Side-chain chemistry of a minibinder against Ureaplasma dihydrofolate reductase

The site on Ureaplasma dihydrofolate reductase posed a mixed chemical problem: leucines and aromatic rings lay among charged side chains and exposed loop backbone. A binder had to cover nonpolar surface while compensating polar groups for the water it displaced. All structures, and all gains, losses and ties, were computed rather than measured.

Target sequence: MLKLIWCQTLNGGISKNNKLPWYIKEELDHFYKTTKNHKIIMGKNTFDSLDQKPLNNRTNIIFSSIMQTPEDESYFVTNDFQQVLNDAKKEDIFIIGGKELFDIFLAYADVLIVSVLKDYYDCDLYMKVDYNNFNLDKQDVYDNFIVNYYSNKKEK

Starting binder sequence, 66 residues: MFEELKQRLKEVAESDISLSELAHFLRNFILQYGYPEEDEPNGLSEEQKEELRKEIEEIIEKRKNQ

The two are predicted to dock like this:
């Protein structure tokens, strides 16, 4: 399945200056456990925000037309959109950001996993998603945030 | 490695960066060192990782109370 995962403020804010302006231990643990041992796909700006360091215990894929896979294969690079869609039919693949990549893949998403923060954070980039094609299947409630799990109504 | 990581946390805690930048740095720090490769551990014990996590929480809390 193709899955999109992100963390946002109540009004959809996802970053400030290409960085997450929050640190919430339980939300980071949620992200780590959910994506562990799967393929993750991110844009170059998101990878740069990680100091170009691949996340441990998962397969890191950068969606880029200008980067190349390094010789040590510590991460992989692709620009093949259709191959991502084909691979997502065989295994769970997570799109982890940023906004441009979410916007590209949203129309094909089987699942959205959205952490919604309780506190205010100043953001300059926002997700605006039409949830009409999704069912809210599950909520995990934490002290400082809620995780909403959406499935696509018309996956075919 | 542990003493070096503690020194890096002390340096960032004493910096004048914004709370937003501090949160970003500390998140990346934990992603890198708090979740090591299972087949290539970074030499940190579970107690040392917990001490780093506790120190990070104290840094954030102290900055919020400025």

The binder met the site through its second helix, the following loop and part of its third helix. Each mutant was made from, and compared with, the best binder so far, called the template. All substitutions were in the binder.

The first mutant had alanine in place of His24 and tryptophan in place of Asn28. Both original second-helix residues hydrogen-bonded to the backbone of target Ser49, and the histidine also touched target Lys19. Against the template, this was predicted to be the weaker binder. It could not be placed reliably, leaving the cause uncertain.

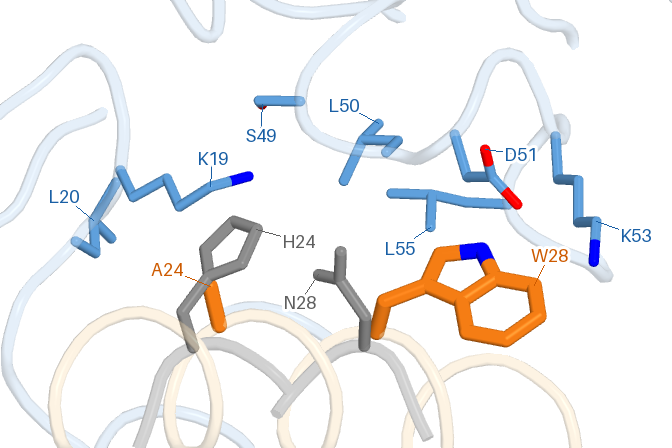
Tryptophan in place of Asn28 and alanine in place of His24 near target Lys19, Ser49 and Asp51, with old side chains gray, new ones orange and target residues blue. Throughout, dashed lines are the polar contacts of just the one model drawn; the description keeps to bonds found in a majority of the models.

Next came serine in place of Glu37, a loop residue contacting target Asn56 and Asn57, and tryptophan in place of Glu57, which grazed target Lys25 from the third helix. The pair was a computed loss for binding. Tryptophan found no stable partner, while the loop lost bonds to target Asn57 and Lys36, probably outweighing new contacts elsewhere.

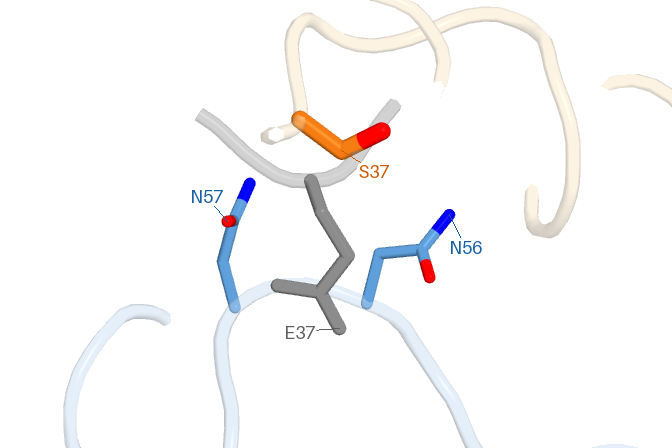
Serine in place of Glu37, beside target Asn56 and Asn57.

Phenylalanine in place of Leu26, which had no lasting contact from the second helix, accompanied tyrosine in place of Arg53, which brushed target Lys25 from the third. Together they strongly favored predicted binding, and this mutant became the template. Phenylalanine lay against target Tyr23, while the tyrosine and binder Ile30 met target Lys25. The rings plausibly buried more nonpolar surface, though neither could be credited alone.

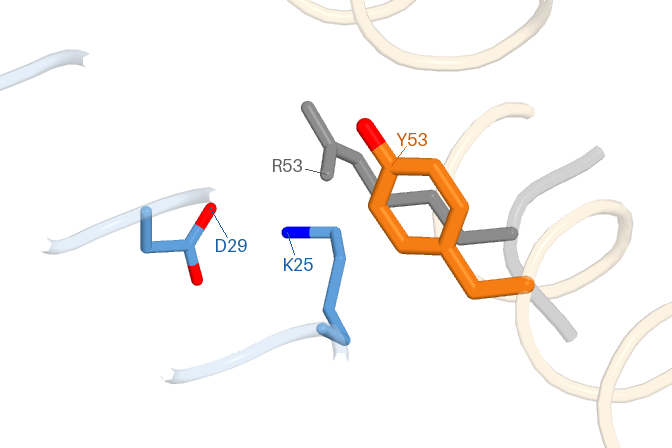
Tyrosine in place of Arg53, near target Lys25 and Asp29.

Glutamine in place of Glu38, the salt-bridge partner of target Lys36, was paired with proline in place of Glu57, which skimmed target Tyr23 and Lys25. This amounted to a large downgrade in modelled binding. Neither new residue held a contact; the lost charge pair and a proline within a helix were both plausible causes.

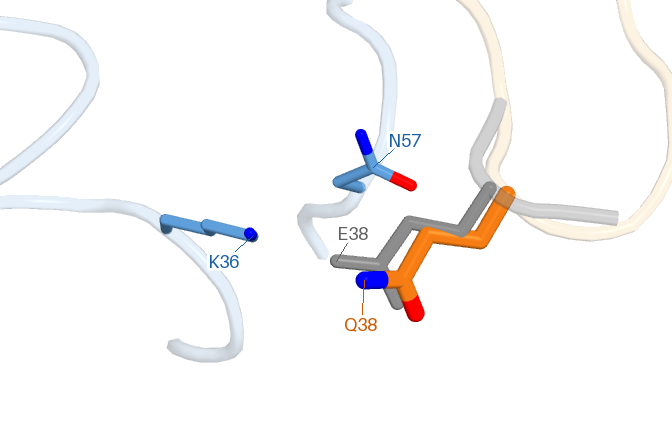
Glutamine in place of Glu38, near target Lys36 and Asn57.

Another mutant carried phenylalanine in place of Leu31, which touched target Leu28 and Leu55, and lysine in place of Tyr35, a loop residue engaging target Asp29, Tyr32 and Asn56. It was expected to bind far more weakly than the template. No dependable pose emerged to explain why.

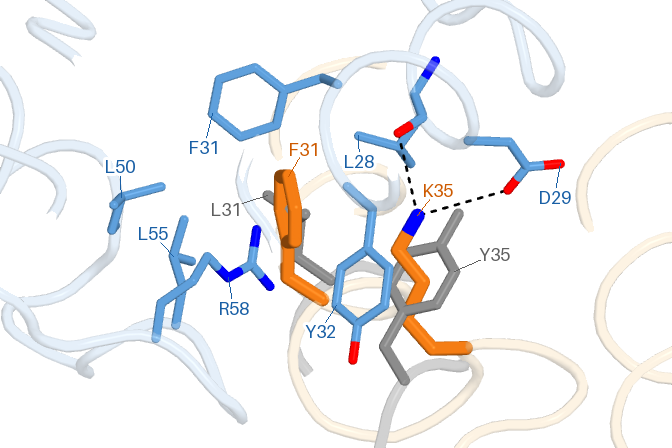
Phenylalanine in place of Leu31 and lysine in place of Tyr35, near target Leu28, Asp29, Tyr32 and Leu55.

Methionine in place of Asn28, which hydrogen-bonded to target Ser49 and Asp51, came with leucine in place of Pro36, whose backbone bonded to target Asn57. The combination was computed to be binding-neutral and was not kept. Methionine rested on target Leu50 and leucine grazed target Asn56, so nonpolar packing may have offset the lost hydrogen bonds.

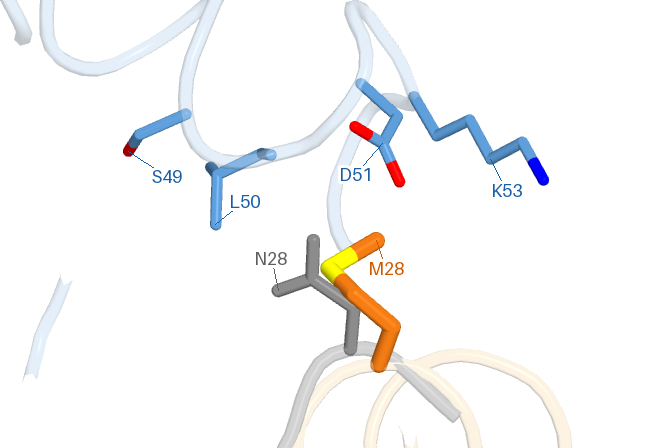
Methionine in place of Asn28, near target Ser49, Leu50 and Asp51.

Aspartate in place of Asn28, beside target Ser49 and Asp51, was combined with tryptophan in place of Tyr35, the partner of target Asp29 and Tyr32. These substitutions strongly disfavored predicted binding. Without a trustworthy pose, repulsion from target Asp51 and crowding by the larger ring remained conjectures.

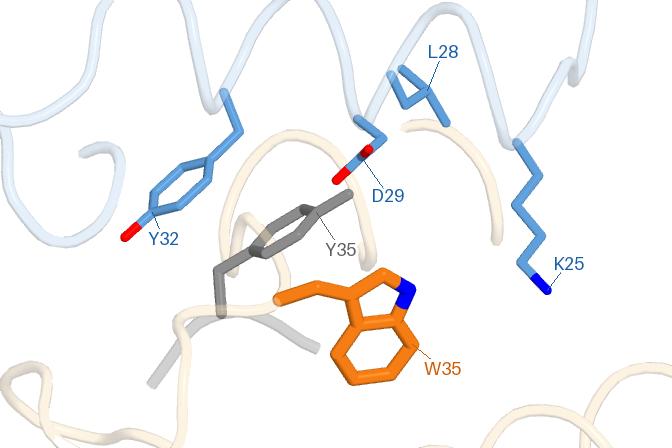
Tryptophan in place of Tyr35, near target Leu28, Asp29 and Tyr32.

Tyrosine in place of Phe26 and lysine in place of Ile60 both altered residues lying against target Tyr23. The result was a steep downgrade in computed binding. Tyrosine kept the contact but lysine did not, suggesting a cost from thinning the nonpolar cover, although burying the added hydroxyl might also have hurt.

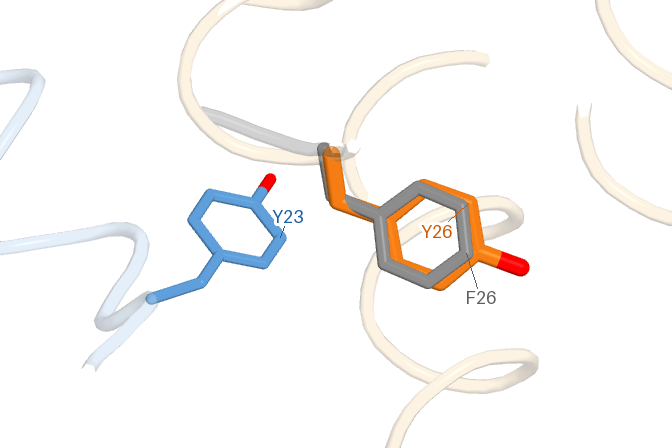
Tyrosine in place of Phe26, beside target Tyr23.

Glutamine in place of Ile30, which sat against target Tyr23, Lys25 and Leu28, was tried with isoleucine in place of Pro36, the backbone partner of target Asn57. This mutant was predicted to be the stronger binder and became the template. Glutamine preserved the packing and added hydrogen bonds to target Tyr23, Asp29 and the Lys25 backbone, while isoleucine only brushed target Asn56. The amide probably suited this partly polar patch, though its effect was not isolated.

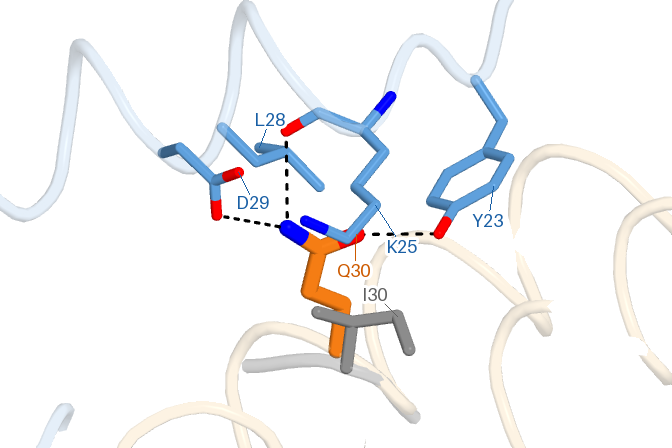
Glutamine in place of Ile30, among target Tyr23, Lys25, Leu28 and Asp29.

Tyrosine in place of Gln30, at the center of that network, came with tyrosine in place of Ile56, which touched target Tyr23 from the third helix. They were a large loss for modelled binding. Both rings contacted the target, but the glutamine's hydrogen bonds vanished and binder Tyr53 and Ile60 lost their packing, perhaps through crowding.

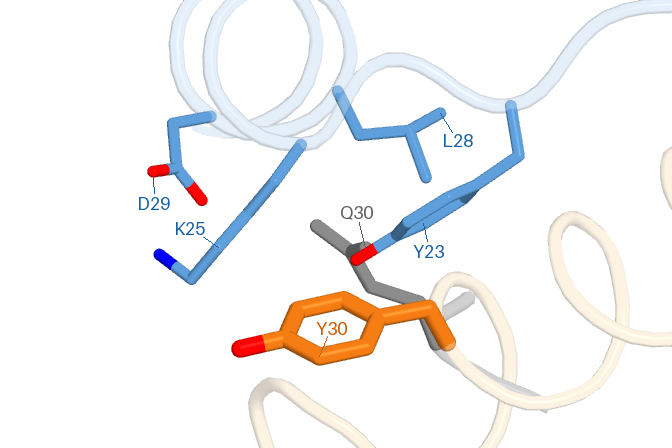
Tyrosine in place of Gln30, among target Tyr23, Lys25, Leu28 and Asp29.

Isoleucine in place of Ala23, which touched target Trp22, was combined with aspartate in place of Gln30, the partner of target Tyr23, Lys25 and Asp29. Their predicted influence on binding was neutral, and the template stood. Isoleucine additionally reached target Tyr23. Aspartate kept the packing and the hydrogen bond to that tyrosine, and its salt bridge with target Lys25 may have compensated for the bonds lost.

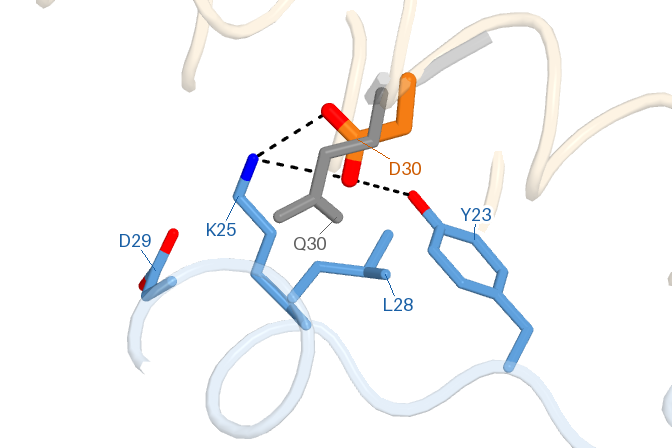
Aspartate in place of Gln30, among target Tyr23, Lys25, Leu28 and Asp29.

Tyrosine in place of His24, which lay on target Lys19 and Ser49, accompanied leucine in place of Arg27, which hydrogen-bonded to the backbone of target Leu20 and Trp22. This was a downgrade in expected binding. Leucine still touched target Leu20 and Leu28 but could not supply those bonds, and the tyrosine's new ones to target Ser49 and Asp51 apparently did not compensate.

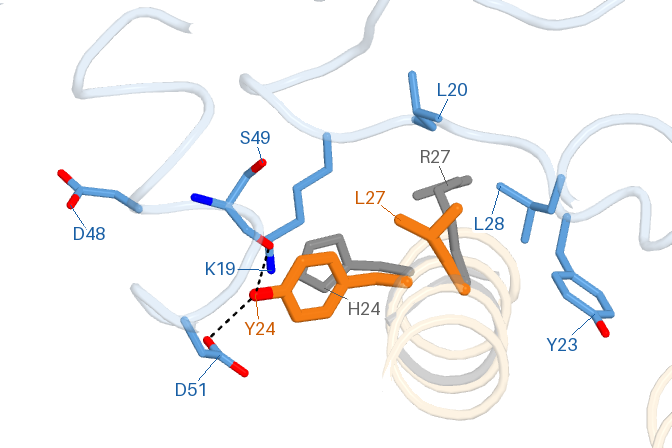
Leucine in place of Arg27 and tyrosine in place of His24, near target Lys19, Leu20, Ser49 and Asp51.

Isoleucine in place of Ala23, next to target Trp22, returned with serine in place of Gln30, which spanned target Tyr23, Lys25, Leu28 and Asp29. The mutant was computed to bind more weakly than the template. Isoleucine touched target Pro21 and Trp22, and serine reached only target Tyr23. Since the same isoleucine had been tolerated alongside aspartate, serine was probably too short.

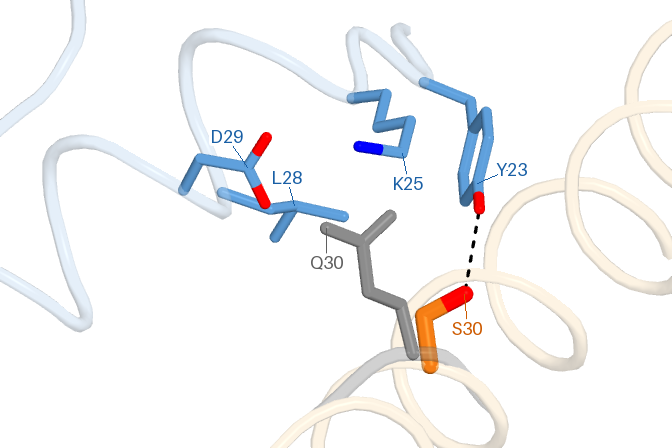
Serine in place of Gln30, among target Tyr23, Lys25, Leu28 and Asp29.

Isoleucine in place of Tyr35, which now engaged target Leu28 as well as Asp29, Tyr32 and Asn56, was paired with glycine in place of Tyr53, which covered target Lys25. This was a heavy loss for predicted binding. The pose was too uncertain to interpret, although removing both rings and loosening a helix with glycine could each have contributed.

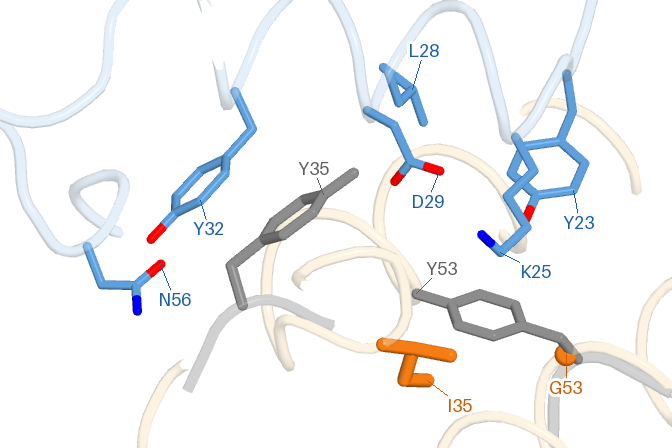
Isoleucine in place of Tyr35 and glycine in place of Tyr53, laid onto the template's pose near target Lys25, Asp29 and Tyr32.

Isoleucine in place of Phe26, the neighbor of target Tyr23, came with phenylalanine in place of Tyr35, which hydrogen-bonded to target Leu28 and Asp29. Together they greatly disfavored modelled binding. Both new residues still packed, but those hydrogen bonds were gone. The missing hydroxyl was a likely cause, though the smaller side chain at position 26 could have shared responsibility.

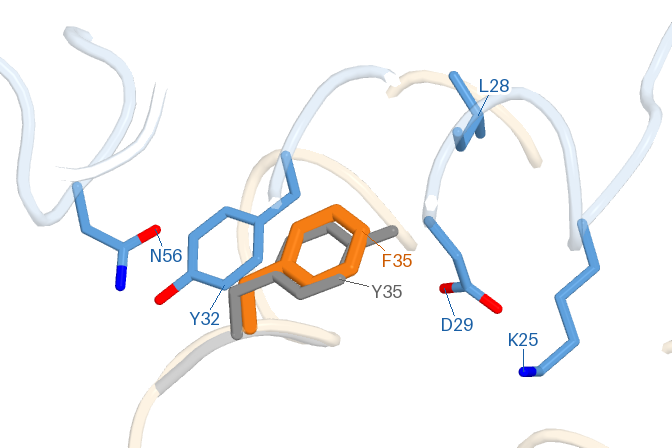
Phenylalanine in place of Tyr35, near target Leu28, Asp29, Tyr32 and Asn56.

Phenylalanine in place of Gln30, which bonded to target Tyr23, Lys25 and Asp29, was joined by aspartate in place of Tyr33, which scarcely reached target Lys53. This proved a severe downgrade in computed binding. No reliable placement was found, so the phenyl ring's inability to replace the amide's bonds was only a possible explanation.

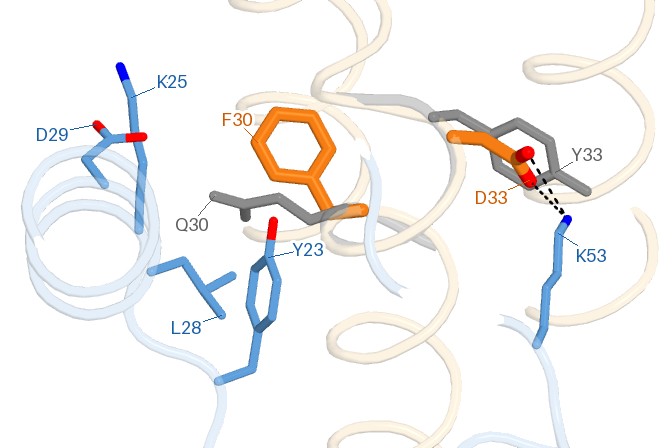
Phenylalanine in place of Gln30 and aspartate in place of Tyr33, near target Tyr23, Asp29 and Lys53.

Arginine in place of Ser20, which grazed target Leu20 and Pro21, accompanied phenylalanine in place of Arg27, the donor to the backbone of target Leu20 and Trp22. This was predicted to be a much weaker binder than the template. Arginine touched target Lys16 and Pro21, and phenylalanine met target Leu20, Leu28 and Leu50. The backbone bonds disappeared along with the hydrogen bonds of binder Gln30, probably costing more than the packing returned.

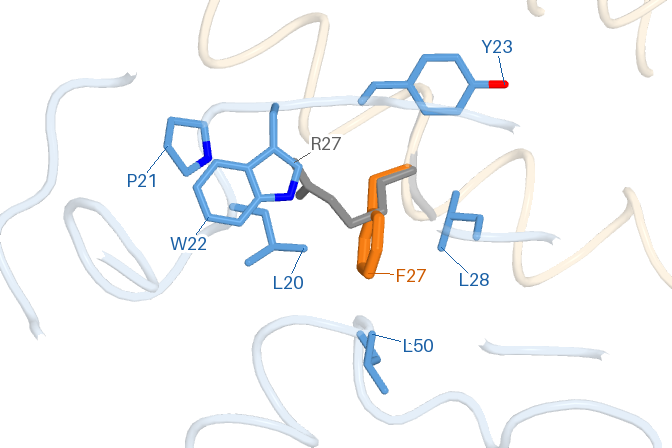
Phenylalanine in place of Arg27, near target Leu20, Trp22, Leu28 and Leu50.

Proline in place of Phe26, which rested on target Tyr23, was tried with glutamine in place of Arg27, which bonded to target Leu20 and Trp22. The pair was a major loss for expected binding. Both positions kept their contacts, which therefore did not explain the result; helix strain from proline or the lost positive charge might have.

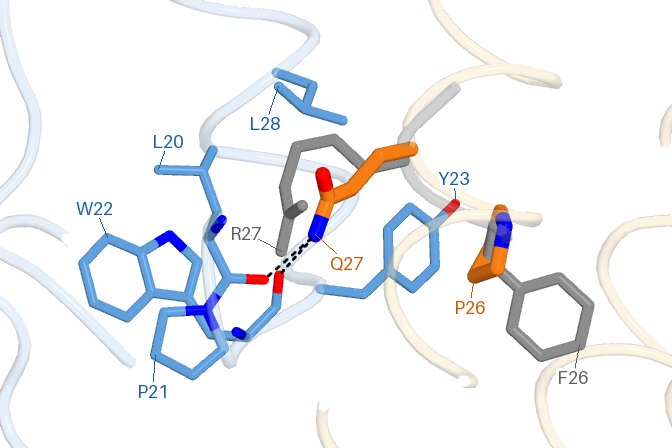
Glutamine in place of Arg27 and proline in place of Phe26, near target Leu20, Trp22 and Tyr23.

The best design carried phenylalanine in place of Leu26, glutamine in place of Ile30, isoleucine in place of Pro36 and tyrosine in place of Arg53. Its interface was modelled with confidence, and it was predicted to bind far better than the starting binder.

Final binder sequence: MFEELKQRLKEVAESDISLSELAHFFRNFQLQYGYIEEDEPNGLSEEQKEELYKEIEEIIEKRKNQ

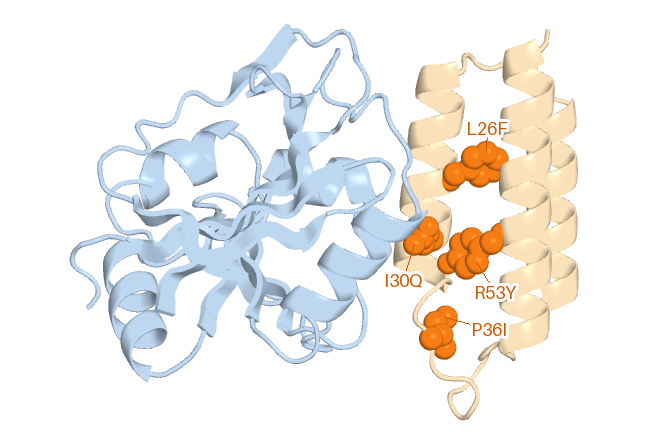
The final complex, with the target pale blue, the binder pale orange and side chains that differ from the start as orange spheres.

Although paired substitutions left individual roles inferred, the predictions favored nonpolar cover of target Tyr23 by binder Phe26, Ile56 and Ile60, with binder Tyr53 over target Lys25 and binder Leu31 against target Leu28, Phe31 and Leu55. Within that packing they favored well-placed polar groups on the binder: Arg27 reaching the target's loop backbone, Tyr35 offering its hydroxyl to target Asp29, and glutamine at position 30, where aspartate was also tolerated. Binder positions 23 and 36 appeared more permissive, and position 28 accepted methionine. The predictions argued against aromatic or very short side chains at position 30, nonpolar replacements for Arg27, exchanging Tyr35, removing the charge of Glu38, and putting proline or glycine into the binder's helices.